# A nanobody against Mesoterricola thioredoxin

The nanobody covers a patch of Mesoterricola thioredoxin where helices meet an exposed β-strand. This surface combines hydrophobic side chains, accessible backbone groups and positively charged arginines. Every verdict on binding here comes from a computed assessment of a predicted structure, and nothing is measured.

Target sequence: MSTPFPAVDDATFREAVASGTTLVDVWAPWCGACRTLGATLQQLAPALDPALKVVQLDSEANPATAAALGVLALPTLLLFRDGALVGRRVGALGRQGILAFVAGD

Starting nanobody: QVQLQESGGGLVQAGGSLRLSCAASGRTDHILTMGWFRQAPGKEREFVAAVEFIYDSTYYADSVKGRFTISRDNAKNTVFLQMNSLKPEDTAVYYCAGSISINDVEDESKYPYWGKGTQVTVSS

Computed backbone of the complex, before any changes:
Amino acid sequence: MSTPFPAVDDATFREAVASGTTLVDVWAPWCGACRTLGATLQQLAPALDPALKVVQLDSEANPATAAALGVLALPTLLLFRDGALVGRRVGALGRQGILAFVAGD
Amino acid sequence: QVQLQESGGGLVQAGGSLRLSCAASGRTDHILTMGWFRQAPGKEREFVAAVEFIYDSTYYADSVKGRFTISRDNAKNTVFLQMNSLKPEDTAVYYCAGSISINDVEDESKYPYWGKGTQVTVSS
């Protein structure tokens, strides 16, 4: 049984991204591609930098945060460093794509 | 490829009001904070006000608290600075700036995007 990544919501998002490096998985329950991306992230977890925080944001439950982040399509990955939005990737993404994204390639 | 354009500057008597606007265009989806800075002749540029977009938190320099109000439209394309009870010491070029960070909103070095500025002159 895999350990799910922590969820964030409209109330906790700012604190979650304010410091350190955070990968945000923006998803919705109706989104099949989001479930596939989430599963790939879970399988990748042992290979990710242990300093990288991974959190999940349900965009249906948290529309204010999704709107503030300019999320227009799902799935979307966002990369934050110390509160700065340094990366955005829209659409389905496989293992190598995720690794490249978090590395800043 | 972010462009910021200020408007609303001008000449006003002390005690009067002005409203500045800043329109953002281009690739704006990474901007999370917009702010206003000002530079008077012979002085260093200083922070005036900022709004952070995730919680709509607002920040003000002590010298303008209670007199100036920053706001933005819901589309995140335009921010406004309402300046009331203006004083001669508010005379400066006012610059709009944009940042991809929610932190360090008063630090001008954290703002990669800048407008050209608009002159505000407050006569005594």

Numbering is sequential along each chain and follows no antibody scheme. At the start, the binder's CDR1 loop meets target F80, L85 and R88, CDR2 sits by target F13 and R14, and CDR3 pairs with the backbone of target G83 and L85. Each trial makes one substitution in the reference, the best design so far, and is compared with it.

## CDR2 and CDR3 around the target helices

Trial 1 makes F53I in CDR2, and predicted binding is about the same. Both side chains only graze target A68. Elsewhere, binder I102 gains contact with target A18 while binder L32 loses target F80. The ring appears dispensable, and the starting design remains the reference.

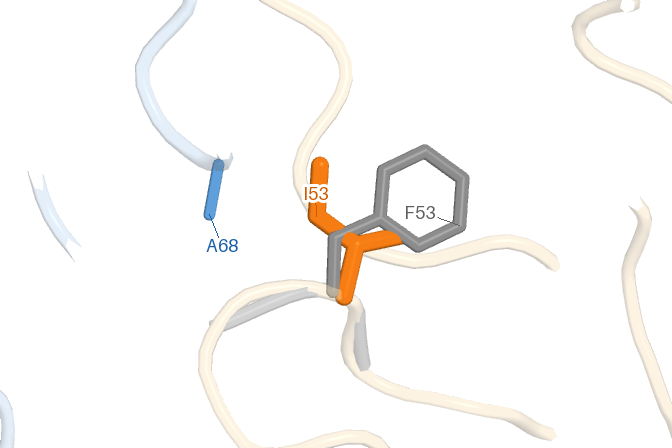
F53I beside target A68, with the old side chain in gray, the new one in orange and the target residue in blue. Each close-up shows one of several predicted models, with close polar atoms joined by dashes; a bond that most other predictions lack is treated as absent in the text.

Trial 2, E52V in CDR2, also leaves expected binding level, so it is not kept. Glutamate's salt bridge to target R14 gives way to valine resting against that arginine. Binder S57 adds a hydrogen bond to target R14 and binder Y55 meets target A11, which may make up for the lost charge pair.

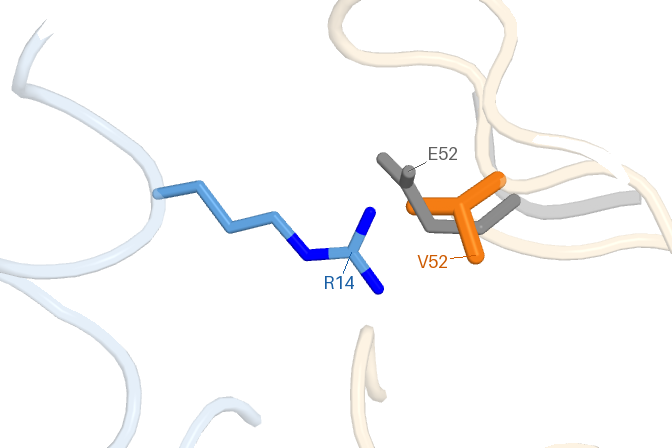
E52V shown with target R14.

With I102P in CDR3, trial 3 is expected to give a far weaker binder and is discarded. Isoleucine lies against target R14 and G83, and its backbone hydrogen-bonds to both. The variant cannot be placed reliably on the target. Proline lacks an amide hydrogen and restricts the backbone, so it plausibly disrupts this pairing.

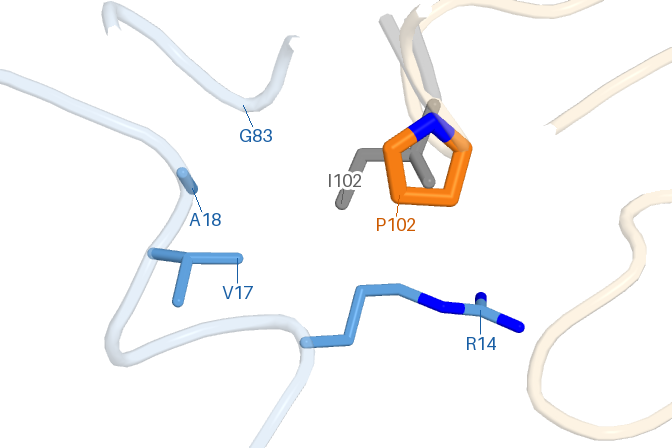
I102P among target R14, V17, A18 and G83.

Trial 4 introduces I54L in CDR2, and the result is expected to be a stronger binder. Isoleucine contacts target F13, whereas leucine also reaches target R14 and L69. Binder I102 picks up target A18 as well. The two side chains are equal in size, so branching farther from the backbone probably fits this largely hydrophobic spot better. L54 enters the reference.

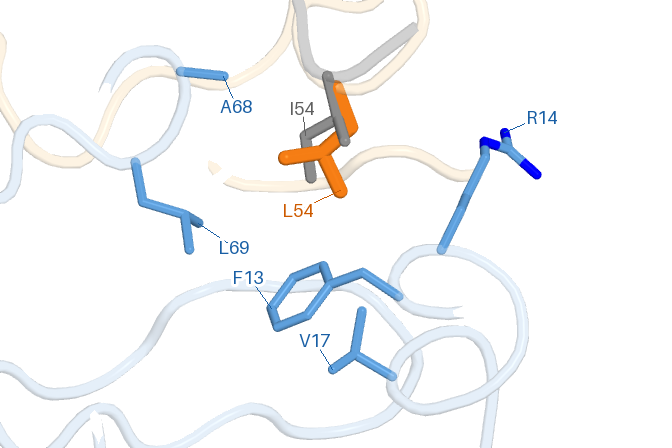
I54L with target F13, R14, V17, A68 and L69.

## The hydrophobic strand residues and target R14

Trial 5 tests L32S in CDR1, and a much weaker binder is predicted. In the reference, leucine nestles against target F80 and L85. No dependable model of the serine complex emerges, but a small polar side chain would probably leave those hydrophobic residues poorly covered. L32 stays.

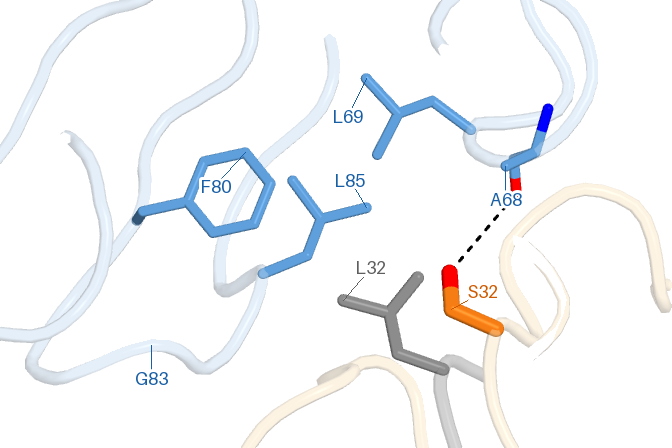
L32S near target A68, L69, F80, G83 and L85.

E52A, in trial 6, is expected to weaken binding and is dropped. Alanine gives up the salt bridge and scarcely reaches target R14. Binder L54 and Y55 also lose contact with that arginine, and Y55 loses its hydrogen bond to the target A11 backbone while settling against target D10. Unlike valine, alanine may be too small to support the cluster around the arginine.

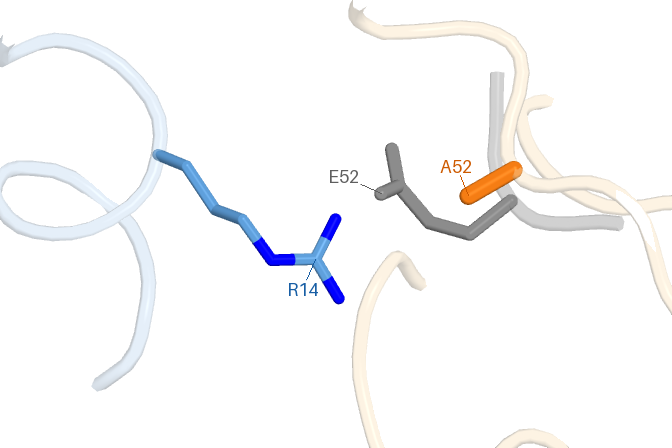
E52A next to target R14.

Trial 7 places I100F in CDR3, giving what is expected to be a weaker binder. The main-chain hydrogen bond with target L85 survives, but isoleucine's contact with target A84 is gone. The larger, flat ring seems less able to sit closely along the strand, and the reference keeps I100.

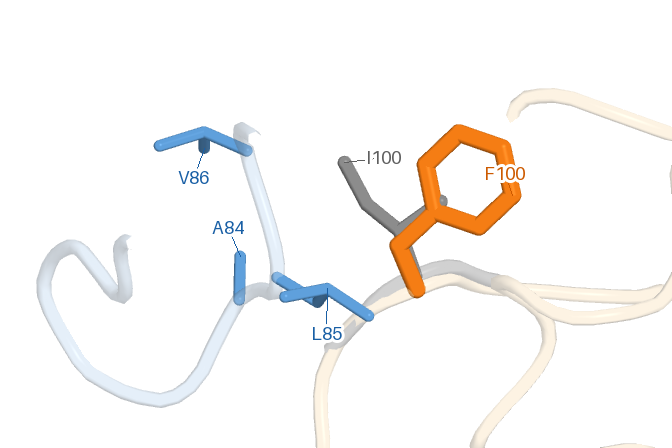
I100F alongside target A84, L85 and V86.

## CDR1 and CDR2 at the target arginines

Trial 8 makes H30N in CDR1, and the design is expected to be a stronger binder. Histidine leans on target L85 and R88. Asparagine keeps the leucine contact and forms a hydrogen bond to the arginine. An amide oxygen is a good acceptor for arginine's donors, which likely explains the gain. N30 is carried forward.

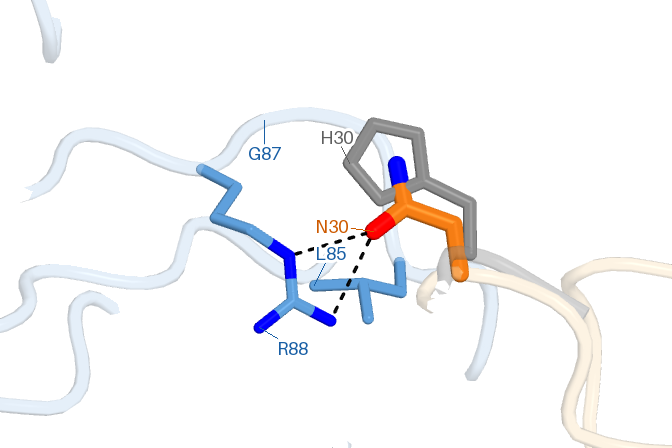
H30N with target L85, G87 and R88.

Next door, D29S in trial 9 makes no appreciable difference to predicted binding. Serine loses aspartate's salt bridge and close packing with target R88, but the hydrogen bond from the binder backbone remains. The charge pair apparently adds little, perhaps because water competes for it. The reference retains D29.

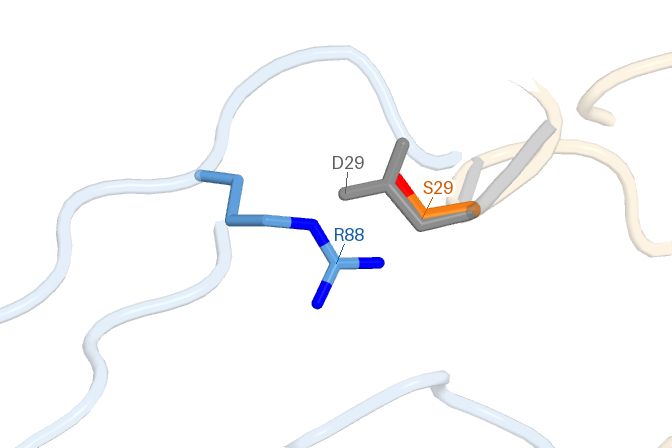
D29S beside target R88.

Trial 10 brings Y55L into CDR2, and a stronger binder is expected. Tyrosine hydrogen-bonds to the backbone of target D10 and A11 and lies against target R14. Leucine keeps only the arginine contact, so the contacts alone do not explain the improvement. Possibly the bulky ring costs more to accommodate than its hydrogen bonds return. This design becomes the reference.

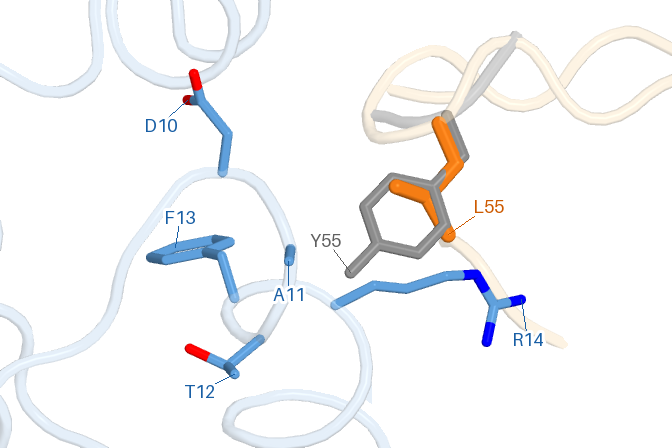
Y55L along target D10, A11, T12, F13 and R14.

In trial 11, E52D is expected to make a weaker binder and is set aside. Aspartate still forms a salt bridge with target R14, and binder Y59 gains a hydrogen bond to it, but binder L32 loses target L85. The shorter acid may reach the arginine at the expense of packing elsewhere. Taken with valine and alanine, this suggests that fit matters more than charge alone here.

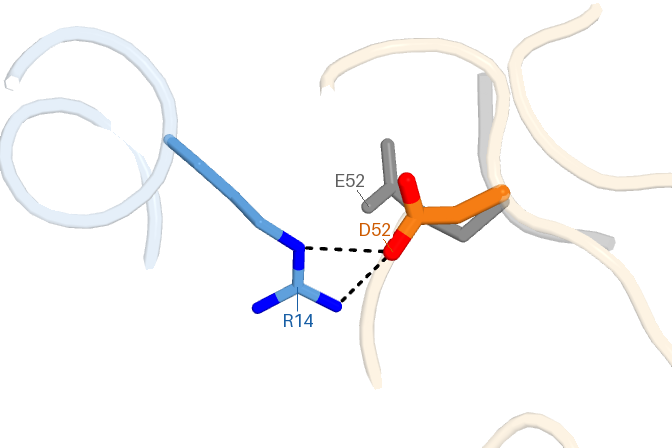
E52D shown against target R14.

Trial 12 tries L55R, with predicted binding essentially unchanged. The new arginine maintains contact with target R14 and adds a hydrogen bond to the backbone of target A11. Its long aliphatic stem may stand in for leucine, and a bond to this stretch of backbone again brings no evident benefit. L55 remains.

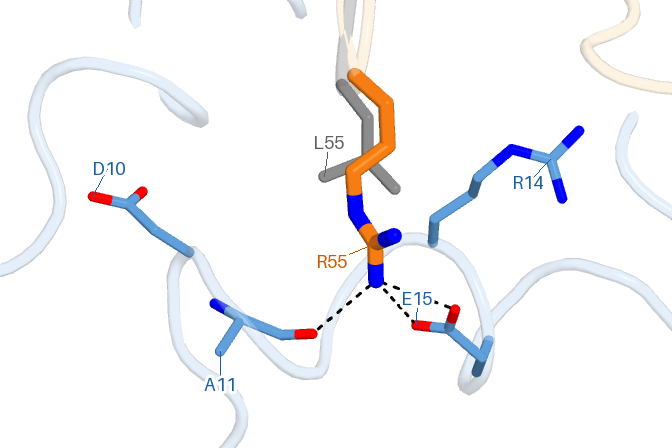
L55R near target D10, A11, R14 and E15.

The N30L variant of trial 13 is expected to be a weaker binder and goes no further. Leucine still touches target L85, but its side chain cannot hydrogen-bond to target R88, and binder D29 no longer packs against that arginine. Since leucine is close to asparagine in shape, the missing polar group is the likely cause.

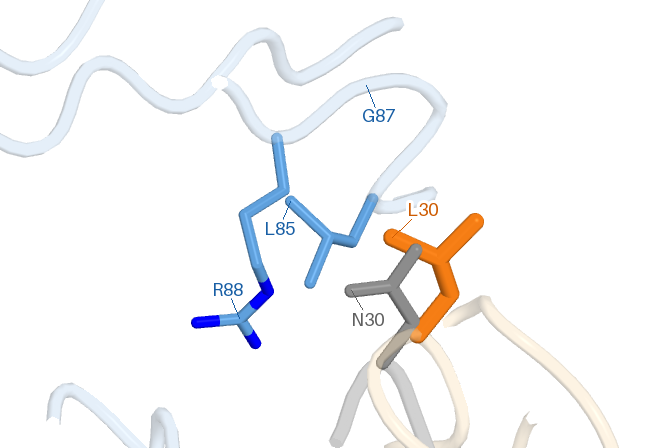
N30L beside target L85, G87 and R88.

Trial 14 makes N30Y, which is predicted to bind about as well as the reference. Tyrosine stretches across target L85, V86, G87 and R88, hydrogen-bonding to the arginine's backbone. Meanwhile, binder L32 loses target L85, and binder framework residue K76 loses its hydrogen bond to the target A68 backbone. These losses may cancel the broader local contact, and N30 is retained.

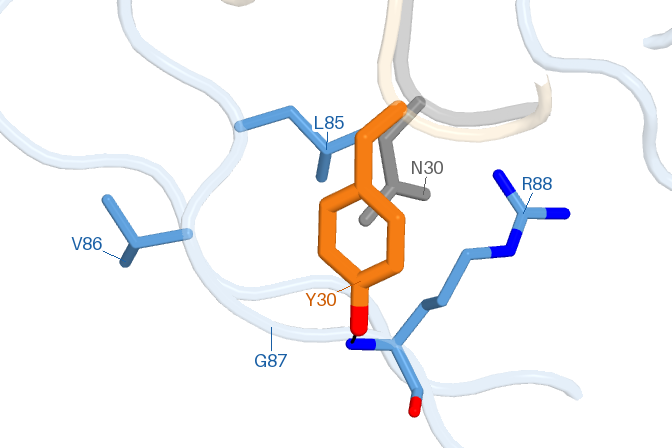
N30Y along target L85, V86, G87 and R88.

## Backbone groups and charged residues around the site

Trial 15 changes CDR3 with N103S, and weaker binding is expected. Asparagine links separate parts of the target through hydrogen bonds to the backbone of A18 and D82. Serine only brushes target D82, and binder I102 also loses target A18. Serine is probably too short to span the gap, so N103 stays.

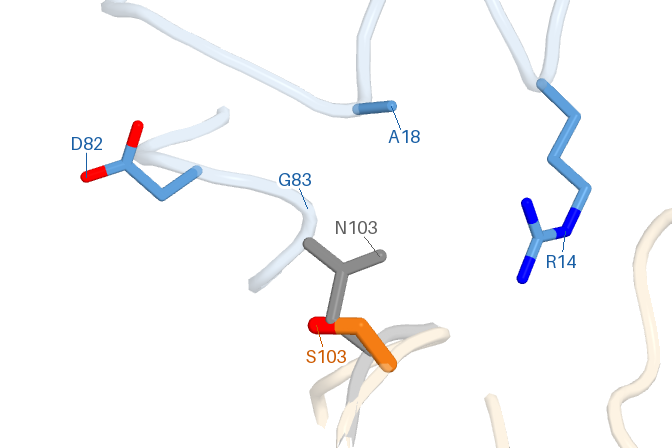
N103S among target R14, A18, D82 and G83.

For L55V in trial 16, the prediction is a comparable binder, and the reference holds. Valine rests on target R14 as leucine does, although the hydrogen bond from binder K76 to the target A68 backbone disappears. A modest aliphatic contact seems sufficient at this position.

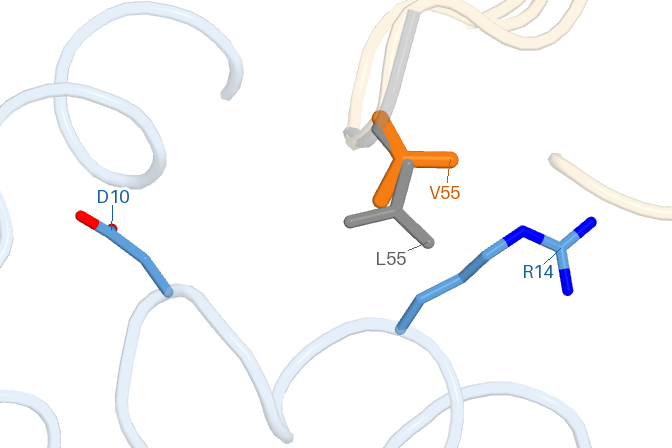
L55V with target D10 and R14.

Trial 17 reverses a charge with D29K, and expected binding is about the same. The salt bridge to target R88 is lost, but lysine still lies against the arginine and keeps the hydrogen bond from its own backbone. As with serine, charge appears to matter little here. The substitution is not adopted.

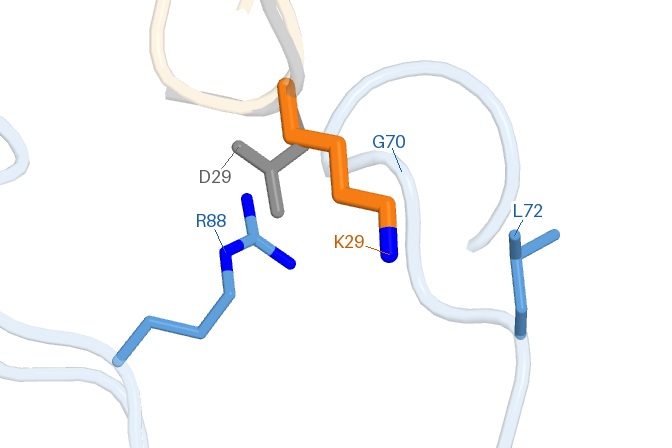
D29K near target G70, L72 and R88.

## The interface as a whole

The best design is the reference established in trial 10, H30N+I54L+Y55L. It is expected to be a far stronger binder than the starting nanobody, and its interface is modelled with confidence.

Final nanobody: QVQLQESGGGLVQAGGSLRLSCAASGRTDNILTMGWFRQAPGKEREFVAAVEFLLDSTYYADSVKGRFTISRDNAKNTVFLQMNSLKPEDTAVYYCAGSISINDVEDESKYPYWGKGTQVTVSS

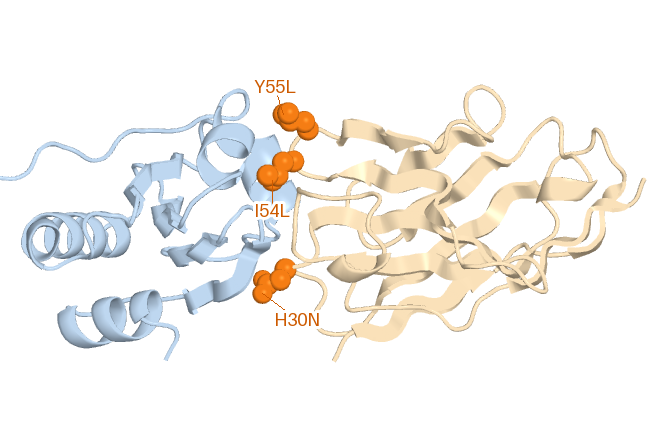
The whole final complex, with the target in pale blue, the binder in pale orange and the side chains changed by H30N+I54L+Y55L as orange spheres.

The predictions favor well-fitted aliphatic side chains over the target's hydrophobic residues: binder L32 on target F80 and L85, binder L54 on target F13 and L69, and binder I100 on target A84. They also favor a CDR3 that engages the target backbone, with binder I100 and I102 pairing through their main chains and binder N103 bridging target A18 and D82.

Around the arginines, predicted binding depends more on fit and hydrogen bonding than on opposite charge. Binder position 30 does best with a side chain that hydrogen-bonds to target R88, as asparagine and tyrosine do, while position 29 accepts aspartate, serine or lysine. Beside target R14, binder position 52 takes glutamate or valine, and position 55 prefers leucine to tyrosine, with valine and arginine doing about as well as leucine.

The binder substitutions most strongly disfavored are proline at 102 and serine at 32. The predictions also argue against phenylalanine at 100, leucine at 30, serine at 103, and alanine or aspartate at 52.